Engineer: The target is a T9SS C-terminal target domain-containing protein from an Ignavibacteriales bacterium.

Target sequence: MAEKFGKYSYRLKQIDHDGSFKYSNEIEVLIQPGKFSLEQNYPNPFNPSTKISWQSPVRSWQTLKVYDVLGNEVATLLNEEKEAGSYEVEFQSAARLPDGQVGNRQLASGVYIYRLQVYPANSEVGSFTDTKKMILLR

Starting nanobody, numbered sequentially along the chain: QVQLVESGGGLVQAGGSLRLSCAASRSDFSLLPMGWYRQAPGKQRELVADISSSGSTDYADSVKGRFTIARDNAKNTAYLQMNSLKPEDTAVYYCNAILAGAEPEYLWGQGTQVTVSS

Backbone model:
């Protein structure tokens, strides 16, 4: 079931009746996802970290943000342009303090929401949005 | 507020060339993906070419080898060089960008007419 995405190089071996052979020129094949998807994080529940995975079949601008149940944004995990492909990011439960120190404040146990938004370079493909829940269990 | 302004359209004979420009009103625009679209009468708008923020390009099959998209980040401008023009290239051409921010969005220009006579 799982497709391996990426670039592959192939060549043909032509074998004559007498056993001699020659190779063709190499061709390069790019295998990319055929659909948008946002996966359930793993592990879930998590402590202190989890991985969030997603796919896009097209070059696009992508955002991935995390919210608490009150709707407050607690993290932006991604806000950039990406090529077609499969991606993942690690989310850590530690909150970043205003002066840049990590680990002085941690997110409480509870439900968090992560939201993927995808804006294709070709706007006629249509944008994609999906949302999932994850459980931090300290 | 960012505005996109297209220019360089006009009337040209088949086999001729035009260069479209799309200027943006803000300096931070230089980091945004941009593209060119066209809409002929009675047809849906279609992608012609796009250029990523890093400079990667993609083209519609109908224009490959004839059109070239480029960007000049110092001038906040994207260009579409259109060579070997055909009457079927006649359309209104629109520039587009994806504005980054807390909520990304598409931004469109008002369009420029290209008419290719046979």
């Amino acid at each position: 079931m799982a497709e391996k995405f990426g670039k592959y190089s192939y060549r043909l071996k032509q074998i004559d009746h007498d056993g001699s052979f020659k190779y063709s020129n190499e061709i390069e094949v790019l295998i990319q996802p055929g659909k948008f998807s946002l996966e359930q994080n793993y592990p879930n529940p998590f402590n202190p970290s989890t991985k969030i995975s997603w796919q896009s079949p097209v070059r696009s601008w992508q955002t991935l943000k995390v919210y608490d149940v009150l709707g407050n944004e607690v993290a932006t995990l991604l806000n950039e342009e990406k090529e077609a492909g499969s991606y993942e990011v690690e989310f850590q439960s530690a909150a970043r303090l205003p002066d840049g120190q990590v680990g002085n404040r941690q997110l409480a146990s509870g439900v968090y929401i992560y939201r993927l938004q995808v804006y294709p370079a070709n706007s006629e493909v249509g944008s994609f949005t999906d949302t999932k829940k994850m459980i931090l269990l300290r | 507020q960012v505005q996109l302004v297209e220019s360089g359209g006009g009337l040209v004979q088949a086999g001729g060339s035009l260069r479209l420009s799309c200027a943006a009103s803000r300096s931070d625009f230089s980091l945004l993906p941009m593209g060119w679209y066209r809409q002929a009468p009675g047809k849906q708008r279609e992608l012609v070419a796009d250029i990523s923020s890093s400079g990667s390009t993609d083209y519609a099959d109908s224009v490959k080898g004839r059109f070239t998209i480029a960007r000049d980040n110092a001038k906040n401008t994207a260009y579409l060089q259109m060579n070997s023009l055909k009457p079927e290239d006649t359309a209104v051409y629109y520039c587009n960008a994806i504005l980054a921010g807390a909520e990304p969005e598409y931004l469109w220009g008002q369009g420029t007419q290209v008419t290719v006579s046979s």

Analyst: All structures and outcomes here are computed predictions, untested by experiment.

Engineer: The first round is S53Y/A102T. The binder's Ser53, in CDR2, hydrogen-bonds to target Glu81, and its Ala102, in CDR3, makes a backbone hydrogen bond to target Lys65.

Analyst: The pair ranks far lower, with no reliable binding pose. Either larger side chain might crowd its site. The starting design remains the template, the running best on which each round builds.

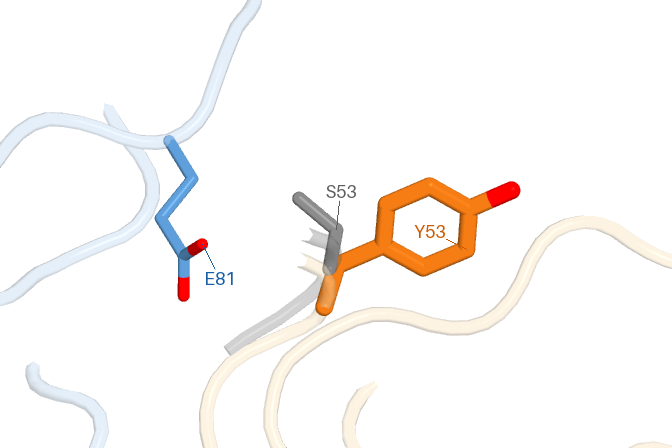
S53Y beside target Glu81, with the old side chain gray, the new one orange and target residues blue. Here and below, any dashes link polar atoms that lie close in one sampled model; the text counts only contacts that most of the models share.

Engineer: What about S53T/S56R? Ser53 bonds to target Glu81, while Ser56, also in CDR2, only grazes target Arg59 and Glu83.

Analyst: The modelled interaction gets stronger, and both mutations enter the template. Thr53 keeps the bonds to Glu81, and Arg56 forms a salt bridge with Glu83, though binder Glu46 loses a backbone bond to target Glu124. The new charge pair may help, but neither mutation is isolated.

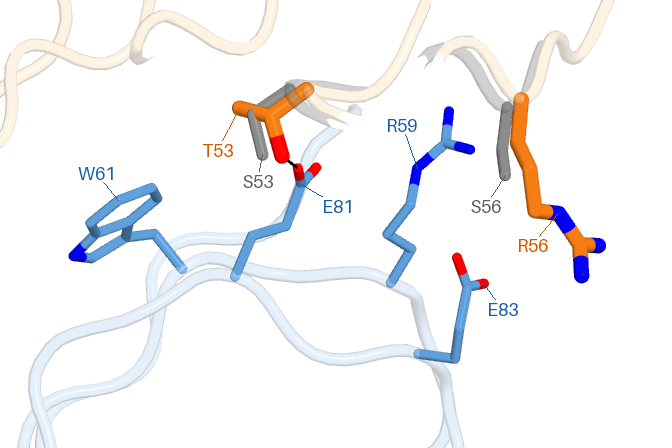
S53T/S56R with target Arg59, Trp61, Glu81 and Glu83.

Engineer: And D50E? Asp50 in CDR2 forms a salt bridge with target Arg59.

Analyst: It is predicted to be very damaging, and the binder has no dependable placement. The charge is unchanged, so the extra methylene probably spoils a close fit.

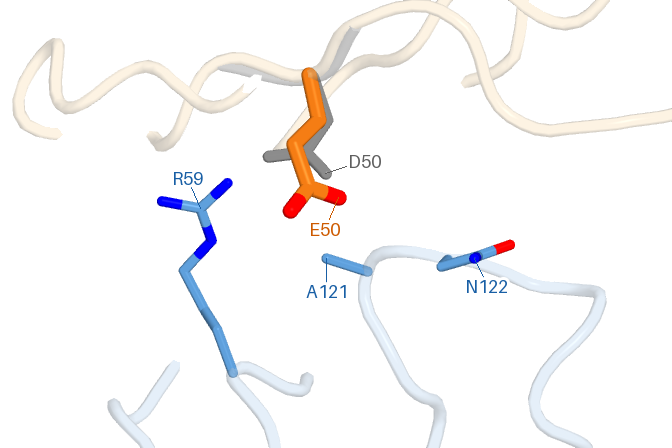
D50E overlaid on the earlier pose, with target Arg59, Ala121 and Asn122.

Engineer: E103W replaces a CDR3 glutamate that pairs with target Lys65 and Arg115. What happens?

Analyst: The predicted effect is negative. Trp103 merely brushes Arg115, and both salt bridges disappear, suggesting that this basic patch prefers an acid to aromatic bulk.

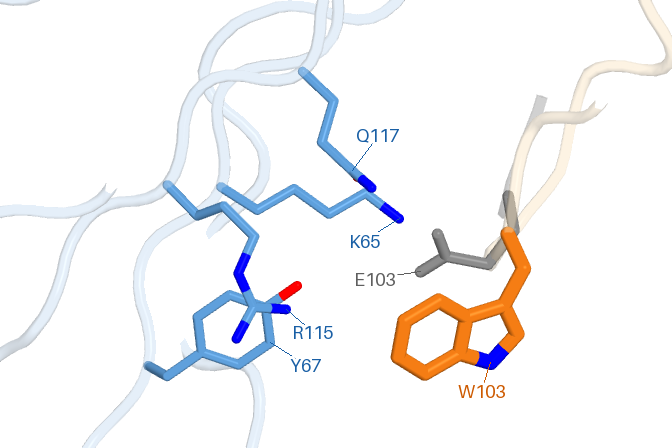
E103W with target Lys65, Tyr67, Arg115 and Gln117.

Engineer: How does P104F fare? Pro104 in CDR3 rests against target Trp61, Thr63 and Tyr119, with a backbone bond to that tyrosine.

Analyst: The modelled interaction gets much weaker, and no clear pose emerges. Compact, rigid proline probably both shapes the loop and fits where phenylalanine cannot.

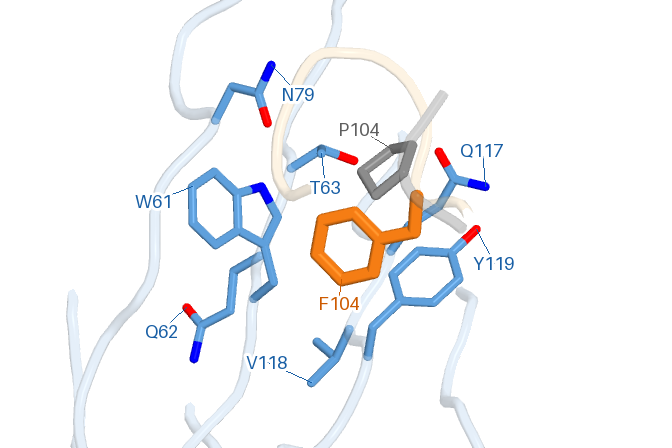
P104F overlaid on the earlier pose, with target residues including Trp61, Thr63 and Tyr119.

Engineer: Next is D50R/Y106L. Asp50 pairs with target Arg59. Tyr106, in CDR3, lies against target Tyr119 and Ser123 and hydrogen-bonds to the backbone of target Pro120.

Analyst: Together they are predicted to be very harmful, leaving the pose uncertain. Arg50 would face another positive charge, and leucine lacks tyrosine's ring and hydroxyl. Either could be responsible.

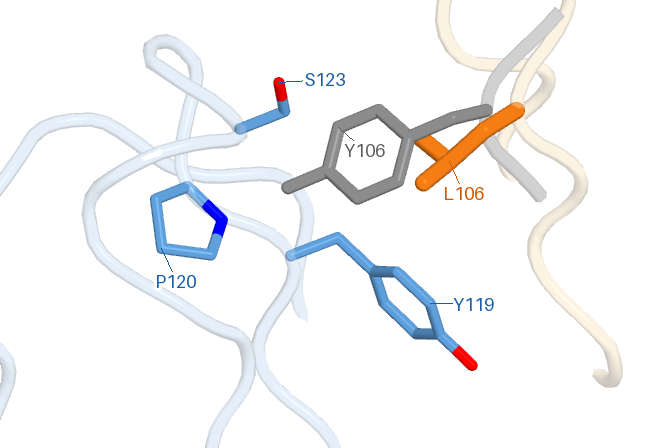
Y106L overlaid on the earlier pose, with target Tyr119, Pro120 and Ser123.

Engineer: What of P33L/A102S? Pro33 in CDR1 touches target Trp61 and Glu81, and Ala102 has its backbone bond to target Lys65.

Analyst: This ranks far below the template, without a trustworthy pose. Replacing proline may reshape CDR1, though the serine could contribute too.

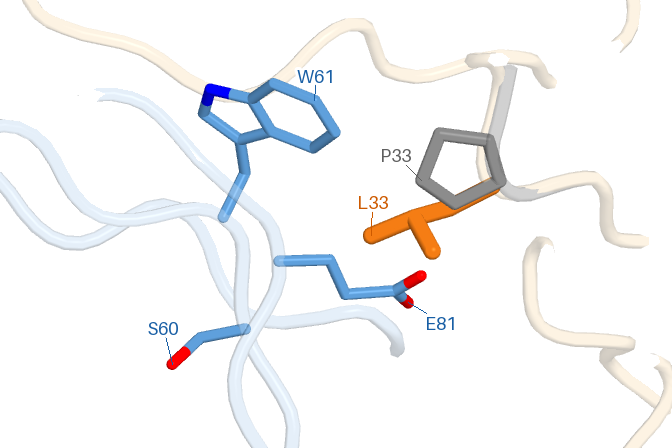
P33L overlaid on the earlier pose, with target Ser60, Trp61 and Glu81.

Engineer: Then T53Y/G101S? Thr53 bonds to target Glu81, and the backbone of Gly101 in CDR3 bonds to target Asn79.

Analyst: The predicted effect is strongly negative, and the new contacts are unresolved. Tyrosine may be too large, or CDR3 may need glycine's backbone freedom. Tyr53 again comes with another mutation, so its share is unknown.

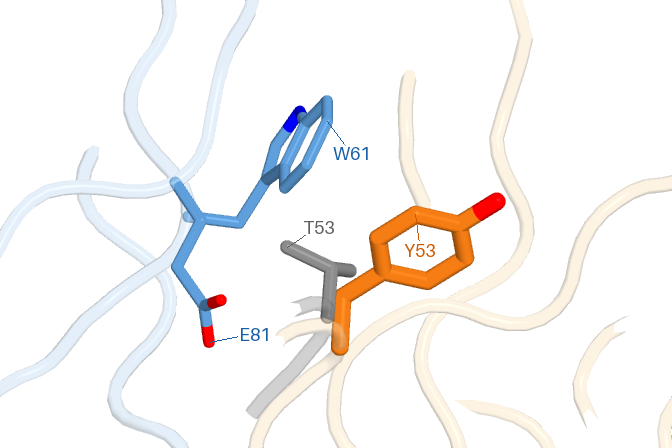
T53Y with target Trp61 and Glu81.

Engineer: Consider R56H/G101T/Y106S. Arg56 pairs with target Glu83, Gly101 bonds to target Asn79, and Tyr106 meets target Tyr119, Pro120 and Ser123.

Analyst: The modelled interaction gets far weaker, with no convincing pose. A salt bridge, a flexible backbone and aromatic packing are all at risk, so no single cause stands out.

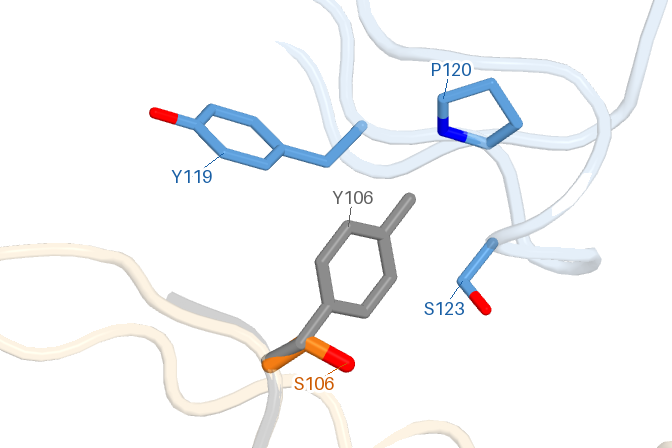
Y106S overlaid on the earlier pose, with target Tyr119, Pro120 and Ser123.

Engineer: And R56D alone, at the arginine that pairs with target Glu83?

Analyst: It is predicted to be highly damaging, and the binder cannot be placed reliably. Repulsion from Glu83 is a likelier cause than simply losing the bridge, since the starting design holds a pose with serine here.

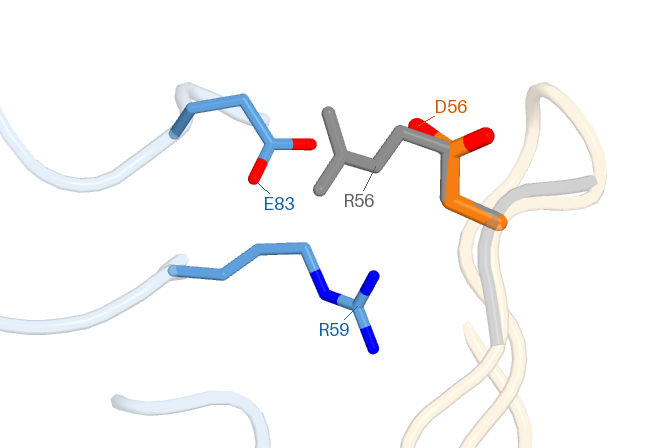
R56D overlaid on the earlier pose, with target Arg59 and Glu83.

Engineer: What does P33A do? That proline sits against target Trp61 and Glu81.

Analyst: It ranks much lower and yields no firm pose. In this template, the ring may supply packing or loop restraint that alanine lacks.

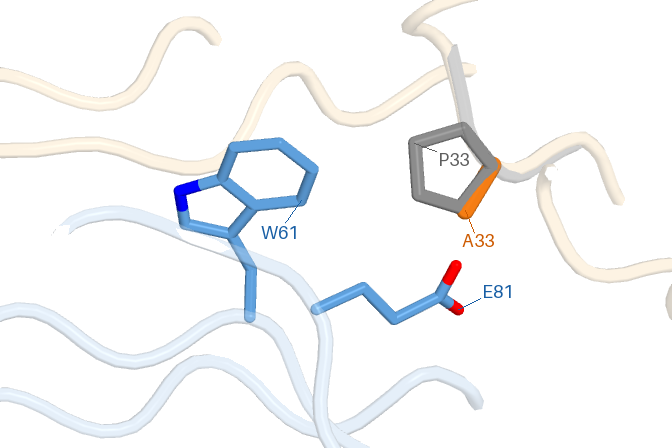
P33A overlaid on the earlier pose, with target Trp61 and Glu81.

Engineer: And P33Y, at the same contact with target Trp61 and Glu81?

Analyst: That is predicted to be very harmful too, again with an uncertain pose. Small and large replacements both fare poorly, so loop shape may matter more than size in this template.

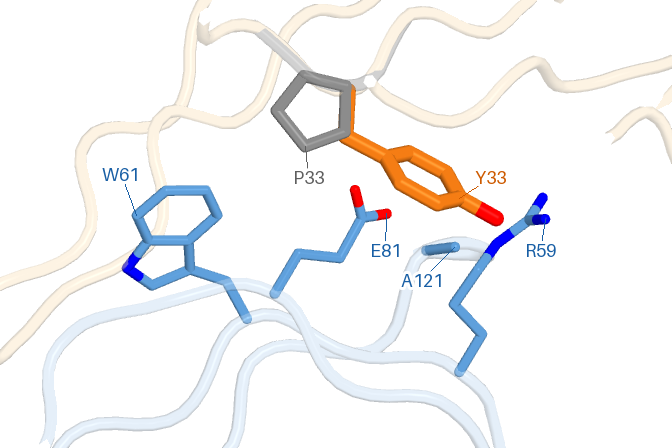
P33Y overlaid on the earlier pose, with target Arg59, Trp61, Glu81 and Ala121.

Engineer: L32G changes the neighboring CDR1 leucine, which has no consistent contact with the target. How does it rank?

Analyst: Far higher, and it joins the template. Gly32 only skims target Trp61. Binder Pro33 trades its contact with Trp61 for target Ala121, and binder Glu103 loses its bridge to target Arg115. These contacts don't explain the gain; perhaps glycine lets CDR1 settle with less strain.

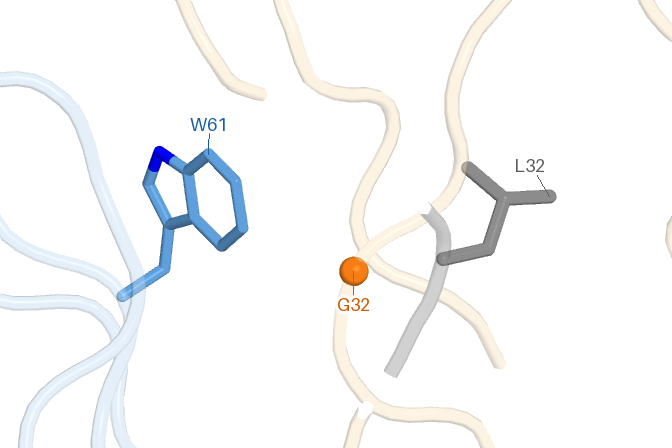
L32G beside target Trp61.

Engineer: What happens with Y106D? The tyrosine rests on target Tyr119 and Ser123 and bonds to the backbone of target Pro120.

Analyst: The predicted effect is sharply negative, and no credible pose remains. A short, charged aspartate probably can neither replace the ring's packing nor reach that backbone.

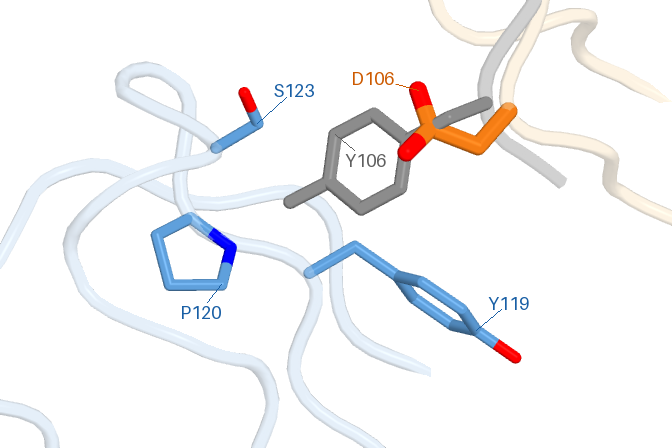
Y106D overlaid on the earlier pose, with target Tyr119, Pro120 and Ser123.

Engineer: Now P33N/T53K. Pro33 touches target Glu81 and Ala121, and Thr53 bonds to Glu81 through both backbone and side chain.

Analyst: The modelled interaction gets weaker. Asn33 hydrogen-bonds to target Arg59, makes a backbone bond to Glu81 and still touches Ala121, while Lys53 keeps only the backbone bond. The new polar contacts may not repay the cost of shedding water, but the mutations' effects can't be separated.

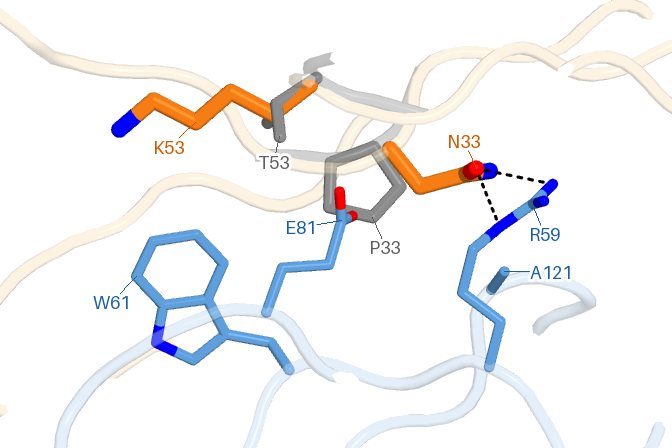
P33N/T53K with target Arg59, Trp61, Glu81 and Ala121.

Engineer: How about P33F/R56S/I98L? Pro33 meets target Glu81 and Ala121, Arg56 pairs with target Glu83, and Ile98 in CDR3 lies against target Trp61 and Tyr119.

Analyst: The combination is predicted to be advantageous and becomes the template. Phe33 spreads across target Arg59, Ser60, Trp61, Glu81 and Ala121. Ser56 exchanges the salt bridge for a backbone bond to Arg59, and Leu98 keeps both aromatic partners. Elsewhere, binder Arg45 pairs with target Glu124 and binder Glu103 regains target Arg115, while binder Ser52 and Asp58 lose contacts with Arg59. The broader packing may help, and Gly32 may let the loop accept an aromatic ring where tyrosine fares badly beside Leu32. Still, no mutation can be credited alone.

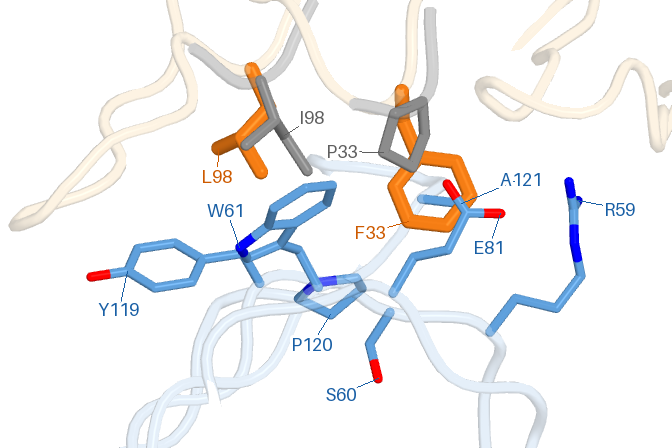
P33F/I98L with target Arg59, Ser60, Trp61, Glu81, Tyr119, Pro120 and Ala121.

Engineer: And T53I, at the threonine whose backbone and side chain bond to target Glu81?

Analyst: It is predicted to be tolerated, ranking about level, so the template keeps threonine. Ile53 hardly contacts Glu81, but binder Ser54 picks up a hydrogen bond to it, which may compensate.

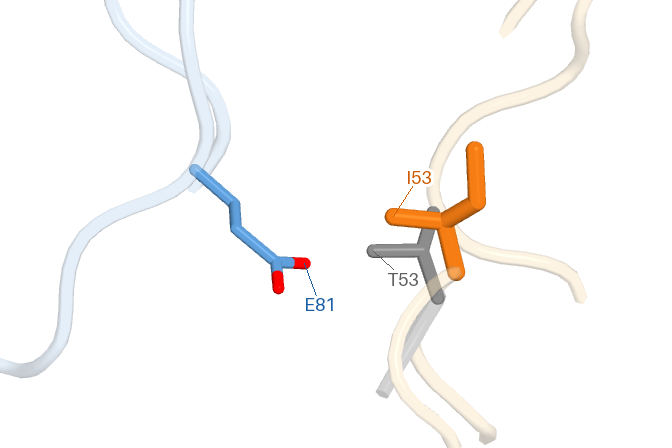
T53I beside target Glu81.

Engineer: Which design ranks highest overall?

Analyst: The one carrying L32G/P33F/S53T/I98L, with position 56 back to serine. It ranks far above the start, and its interface is predicted with confidence.

Final nanobody: QVQLVESGGGLVQAGGSLRLSCAASRSDFSLGFMGWYRQAPGKQRELVADISTSGSTDYADSVKGRFTIARDNAKNTAYLQMNSLKPEDTAVYYCNALLAGAEPEYLWGQGTQVTVSS

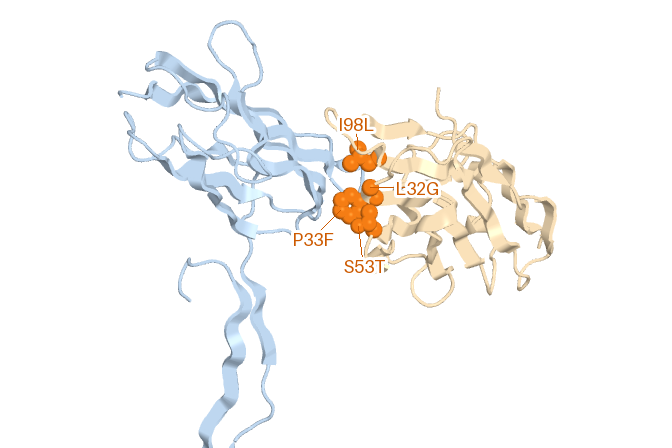
The final complex, with the target pale blue, the binder pale orange and the side chains that differ from the start as orange spheres.

Engineer: What does this target want from a binder?

Analyst: The predictions favor nonpolar cover over target Trp61 and Tyr119, supplied by the binder's Phe33, Leu98, Ala100, Pro104 and Tyr106, together with glycine at 32. Phe33 is supported only alongside that glycine and its companion mutations. Around this patch they favor matched charges: a short acid, Asp50, for target Arg59, and Glu103 for target Lys65 and Arg115. The small Gly101 and Ala102 offer backbone bonds to target Asn79 and Lys65, and the framework's Tyr37, Arg45 and Leu47 engage the target stretch from Ala121 to Glu124.

Binder position 53 accepts threonine or isoleucine, and 56 serine or arginine, depending on context. The predictions disfavor a longer acid at 50, an acid at 56 or 106, bulky aromatics at 103 or 104, and replacing Pro33 while Leu32 remains.